# Nanobody variants against UPF0303 protein EV385_6231

A surface that mixes charged and greasy side chains is awkward to bind: covering the nonpolar groups also strips water from nearby charges, which then need new partners. This site on the UPF0303 protein EV385_6231, from Actinomycetes, poses that problem, with arginines, aspartates and a glutamate lying among leucines and alanines on a mostly helical face. All structures and binding effects described here are computed, not measured.

Target sequence: MSDDDAELLRRLREQEERLIFTRFDHTDAWRLGCRLVDLATQRRLPVAVDIRHGTQQVFHAALPGSSADNDAWIARKSRVVFRFGESSYLVGRRLAAKGATLAAYGVDPAQFAAHGGAFPVRVRDVGVVGVVTASGLPQADDHALVVEAIEAHLAS

Starting nanobody: QLQLVESGGGLVQAGGSMRLSCAASGSIGTSSMGWHRQAPGKQRELVAAIFFSTTNYDDSVKGRFTISRDNTKNTVYLQMNSLKVEDTAVYYCARYDTFSLKWAYWGQGTQVTVSS

Residues are numbered sequentially along each chain, without an antibody numbering scheme. Each variant is made from, and compared with, the best design so far, called the template.

## CDR1 and CDR2 at target R43 and D141

The first variant combines S32F in CDR1 with T54R in CDR2. Honestly, this mutant looks like a big step backward in the predictions. In the template, binder S32 hydrogen-bonds to target R43 and rests against it, while binder T54 makes hydrogen bonds to target D141, including one through the backbone. The variant cannot be placed reliably on the target, so its contacts are unknown. Phenylalanine has no hydroxyl to offer, and arginine may be too long to reproduce threonine's close bonding despite its complementary charge. Either swap could be responsible, and neither is kept.

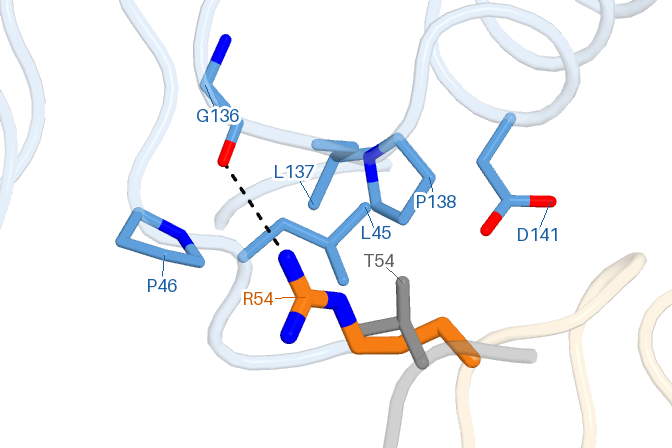
The T54R swap near target L45, L137 and D141, with the old side chain gray, the new one orange and target residues blue. The close-ups each come from a single predicted structure, whose polar contacts are dashed; a bond that most other predictions lack is treated as absent in the text.

The next variant carries S53G and T54E, both in CDR2. Predicted effect on affinity: strongly detrimental. Binder S53 and T54 both hydrogen-bond to target D141 in the template, and no dependable binding arrangement emerges once they are replaced. Glycine removes a hydroxyl and loosens the backbone, while glutamate would bring a negative charge toward the aspartate. Both are plausible costs, though the pair does not separate them. The template stands.

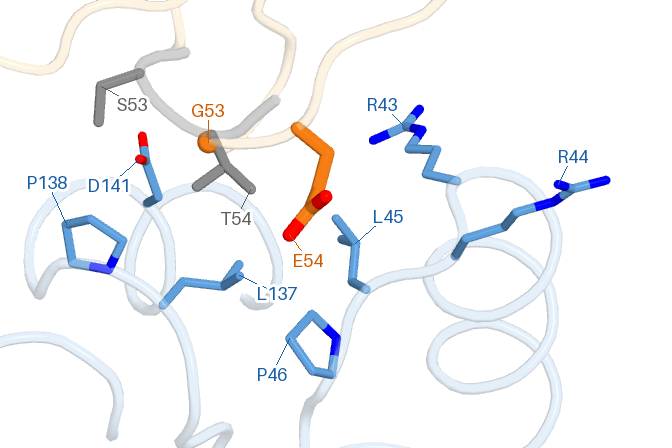
S53G and T54E, shown with target R43, R44, L45, L137 and D141.

F99V changes a single residue in CDR3. Probably, it leaves the binder holding the target less tightly, going by the prediction. Binder F99 only grazes target R35, A152 and A155, yet the valine variant has no trustworthy modelled position. Such light contacts do not explain the loss, and the template stays as it is.

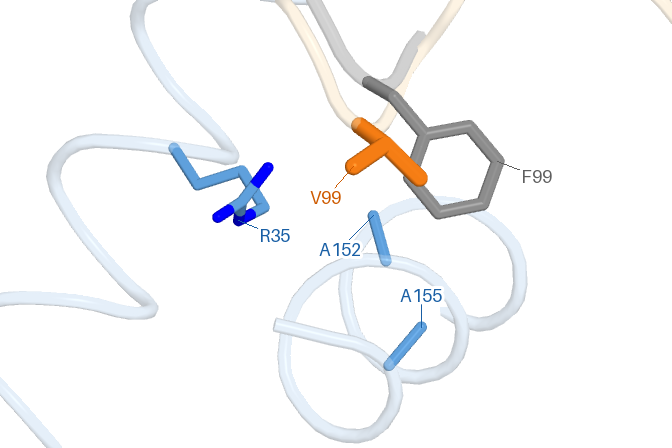
F99V beside target R35, A152 and A155.

## Nonpolar side chains of CDR2 and CDR3

F51W versus the template: weaker, as computed. Binder F51, in CDR2, lies against target R43, D141, A144 and L145, a patch with nonpolar side chains between opposite charges. Tryptophan keeps the aromatic character but needs more room. The resulting complex is too uncertain to show how the larger ring sits, and the starting design remains the template.

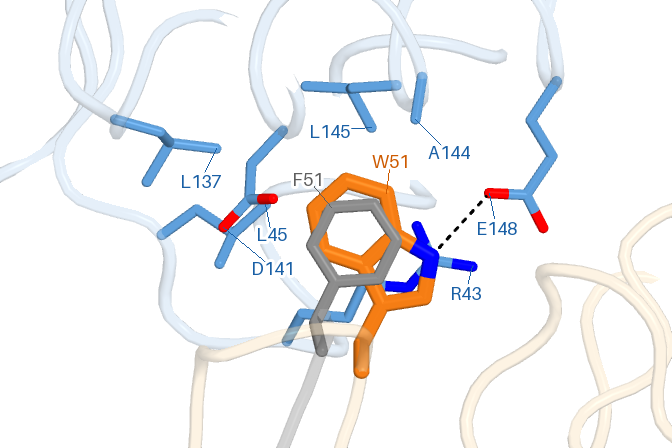
F51W among target R43, L45, L137, D141, A144, L145 and E148.

For the variant carrying F51W and F99V together, the predicted outcome is a binder likely tighter than the template. Binder W51 keeps the partners of the phenylalanine, extends to target L45 and L137, and forms a hydrogen bond to target E148 in this model. Binder V99 makes a backbone hydrogen bond to target R35 and sits against A152 and S156.

The rest of the interface adjusts. Binder T54 now meets target L45, and binder Y57 gains a backbone hydrogen bond to target R44. Binder S32 stops packing against target R43, and binder S53 and T54 lose their backbone bonds to target D141. Since each swap is unfavorable alone, the gain belongs to the combination, perhaps because the two loops settle into a position that neither swap allows separately. Both swaps enter the template.

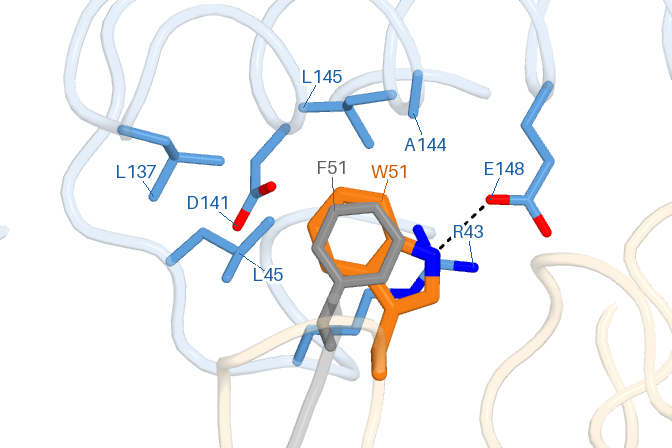
The F51W swap of the paired variant, with target R43, L45, L137, D141, A144, L145 and E148.

L101P puts a proline into CDR3. Frankly, the modelled mutant looks like a major setback. Binder L101 leans on target D38 and L39, whereas the proline variant finds no convincing placement. Proline has less reach than leucine, lacks a backbone NH and restricts the loop's shape, so lost packing, a distorted loop or both may be involved. Leucine stays.

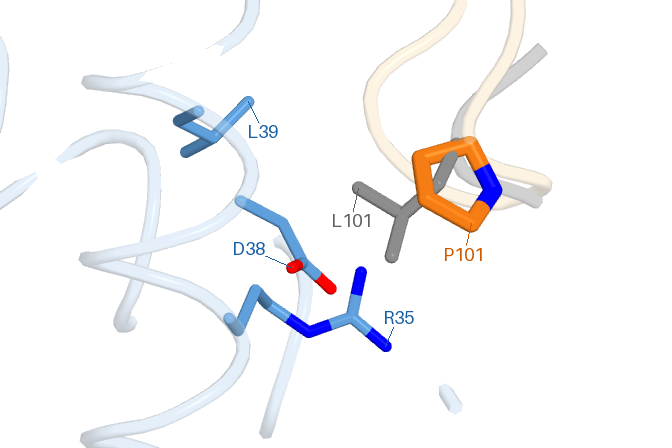
L101P next to target R35, D38 and L39.

F52V shrinks the CDR2 residue next to the new tryptophan. Expected effect on affinity: beneficial. Binder F52 presses against target D141 and A144, while V52 only brushes D141, and the backbone bond from binder Y57 to target R44 disappears. The contacts alone do not account for the gain. One possibility is that a bulky ring crowds the aspartate or screens it from water. V52 is carried forward.

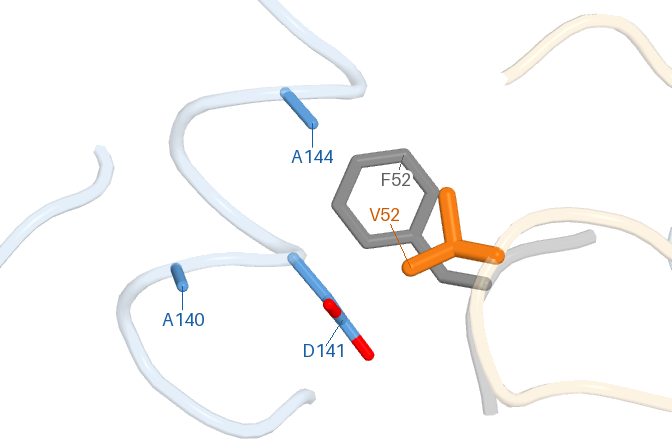
F52V facing target A140, D141 and A144.

## CDR3 and CDR2 along the target's helical face

T98S removes a methyl group in CDR3. According to the prediction, it probably leaves the binder gripping the target more tightly. Binder S98 does what threonine does, making a backbone hydrogen bond to target R35 and fitting against L39 and E148. With the contacts unchanged, the reason is unclear, although serine may give the loop an easier local geometry. S98 joins the template.

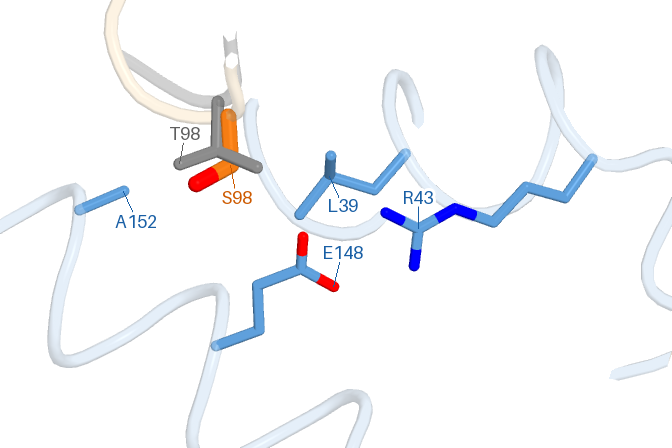
T98S with target L39, R43, E148 and A152.

V99E plus W103Y, both in CDR3, versus the template: weaker predicted binding. Binder E99 retains the backbone bond to target R35 and the contact with A152, but touches A155 in place of S156. Binder Y103 forms a hydrogen bond to target Q42, which W103 scarcely reaches, so an added hydrogen bond is no guarantee of improvement. A carboxylate beside two alanines may be poorly compensated, but the cost cannot be assigned to either swap alone. Both are dropped.

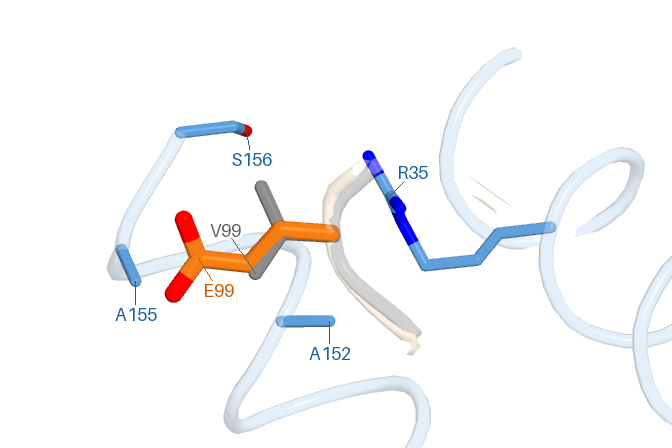
V99E near target R35, A152, A155 and S156.

For the CDR2 variant V52K plus N56Y, the computed outcome is a binder likely far looser than the template. Binder V52 rests on target D141 in the current template; K52 keeps that contact, adds a salt bridge to it and reaches A144. Binder Y56 still lies against target R44 but lacks the hydrogen bond that N56 makes to the backbone of target R43. That bond may help position the loop, and a surface salt bridge often gains little over contact with water. Neither swap is tested alone, and neither is kept.

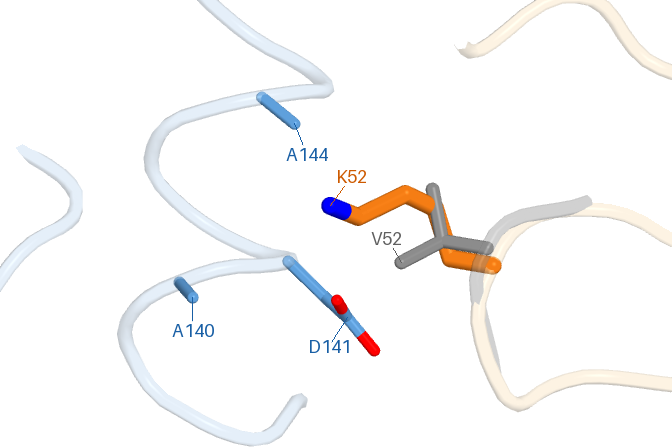
V52K opposite target A140, D141 and A144.

Y96N and V99D alter two CDR3 positions. This mutant honestly looks like a large step backward in predicted binding. In the template, binder Y96 covers target L39 and Q42, and binder V99 meets target A152 and S156 while bonding to R35 through the backbone. The variant's placement is too doubtful to read. Asparagine would offer the leucine much less surface, and aspartate would put a charge beside an alanine, so either could contribute. The template is unchanged.

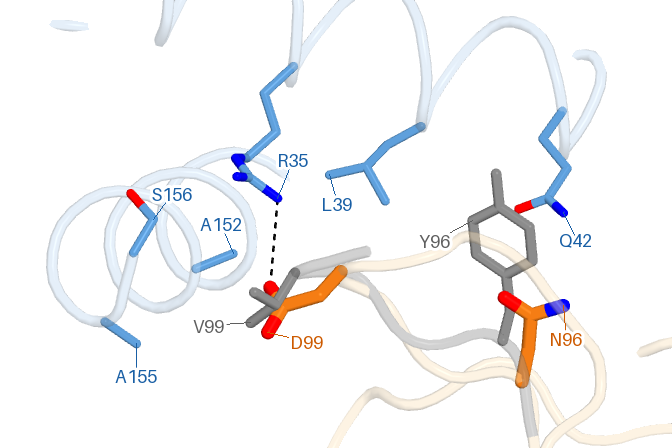
Y96N and V99D with target R35, L39, Q42, A152, A155 and S156.

V99Y places an aromatic ring at binder position 99 again. Modelled effect on affinity: detrimental. The backbone bond to target R35 and the contact with S156 survive, but tyrosine lies on target A155 instead of A152. This agrees with the earlier comparison of phenylalanine and valine: when binder W51 is present, a compact side chain seems to fit here better than a ring. V99 is retained.

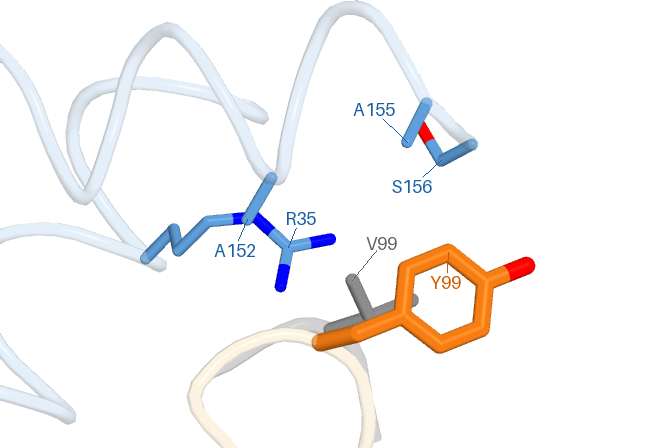
V99Y alongside target R35, A152, A155 and S156.

W51H in CDR2 comes paired with L101Y in CDR3. The pair is predicted to leave the binder holding the target much less tightly. Binder W51 spans target R43, L45, L137, D141, A144 and L145, and binder L101 contacts target D38 and L39. No credible complex is obtained after the swaps. Histidine is smaller and more polar than tryptophan and may cover the leucines poorly, while tyrosine may be too bulky for its position. Their separate effects are unknown, and both are set aside.

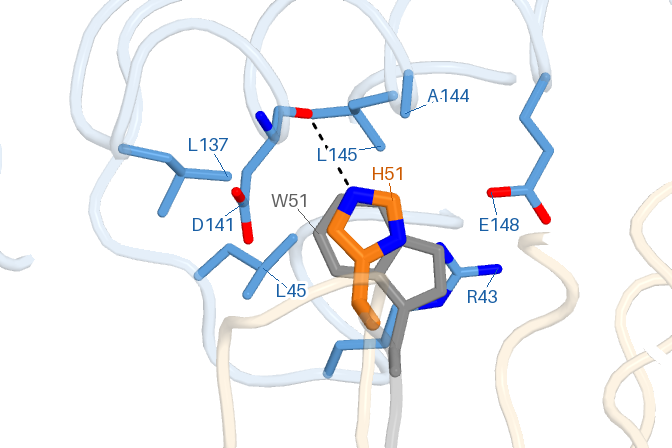
W51H surrounded by target R43, L45, L137, D141, A144, L145 and E148.

## CDR1 and the flanks of CDR2

G29F plus S32E, both in CDR1, versus the template: stronger, by computation. Binder G29 has no lasting target contact, and F29 only skims target R11. Binder S32 is by now in marginal contact with target Q42 and R43, whereas E32 hydrogen-bonds to Q42, lies along R43 and forms a salt bridge with it. Binder S53 also regains its backbone bond to target D141. The reach and charge of glutamate offer the more obvious explanation, but replacing a glycine could also shape the loop, so the credit stays with the pair. Both swaps enter the template.

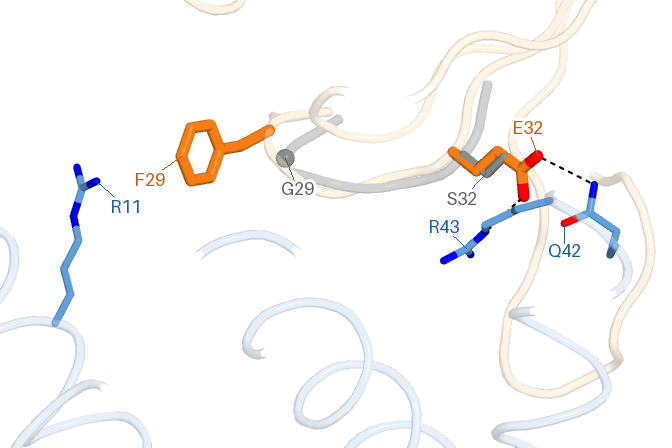
G29F and S32E with target R11, Q42 and R43.

With V52S and Y57D together in CDR2, the expected outcome is a binder likely much looser than the template. Binder S52 exchanges valine's packing on target D141 for a hydrogen bond, while binder S53 loses its backbone bond to that aspartate. Binder position 57 stays at the fringe of target R44 as either tyrosine or aspartate, and no salt bridge appears. The swaps may disturb how the loop presents itself to D141, though their shares are unresolved. Neither is adopted.

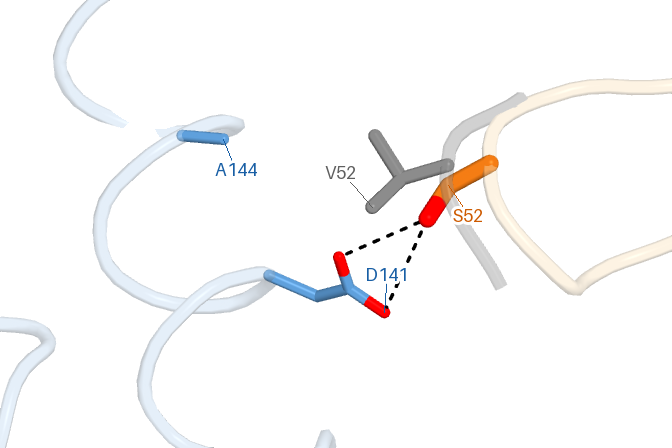
V52S beside target D141 and A144.

## The whole interface

The best design overall carries G29F, S32E, F51W, F52V, T98S and F99V. It is predicted to bind far better than the starting nanobody, and its interface is modelled with confidence.

Final nanobody: QLQLVESGGGLVQAGGSMRLSCAASGSIFTSEMGWHRQAPGKQRELVAAIWVSTTNYDDSVKGRFTISRDNTKNTVYLQMNSLKVEDTAVYYCARYDSVSLKWAYWGQGTQVTVSS

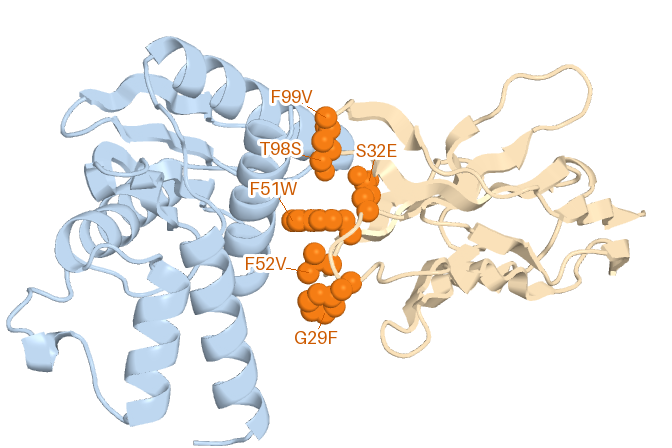
The final complex, with the target pale blue, the binder pale orange and the side chains that differ from the start as orange spheres.

The predictions favor a broad aromatic side chain at binder position 51, covering target L45, L137, A144 and L145, together with a compact nonpolar one at position 99, beside target A152. Tryptophan and valine help only as a pair. Valine is preferred to phenylalanine at binder position 52, and serine to threonine at 98, while binder Y96 and L101 supply packing around target L39.

Around these contacts, the favored design gives the target's polar groups close partners. Binder E32 meets target Q42 and R43, binder S53 bonds to target D141, binder N56 holds the backbone of target R43, and binder S98 and V99 make backbone bonds to target R35. Binder framework residue K62 remains near the like charge of target R44, a pairing that no variant tests.

The predictions argue against proline at binder position 101 and, alongside W51, against a ring at 99. With less certainty, because the swaps come in pairs, they also disfavor charges at 52, 54 or 99, smaller polar residues at 51 or 96, and loss of the hydrogen-bonding side chains at 53 or 56.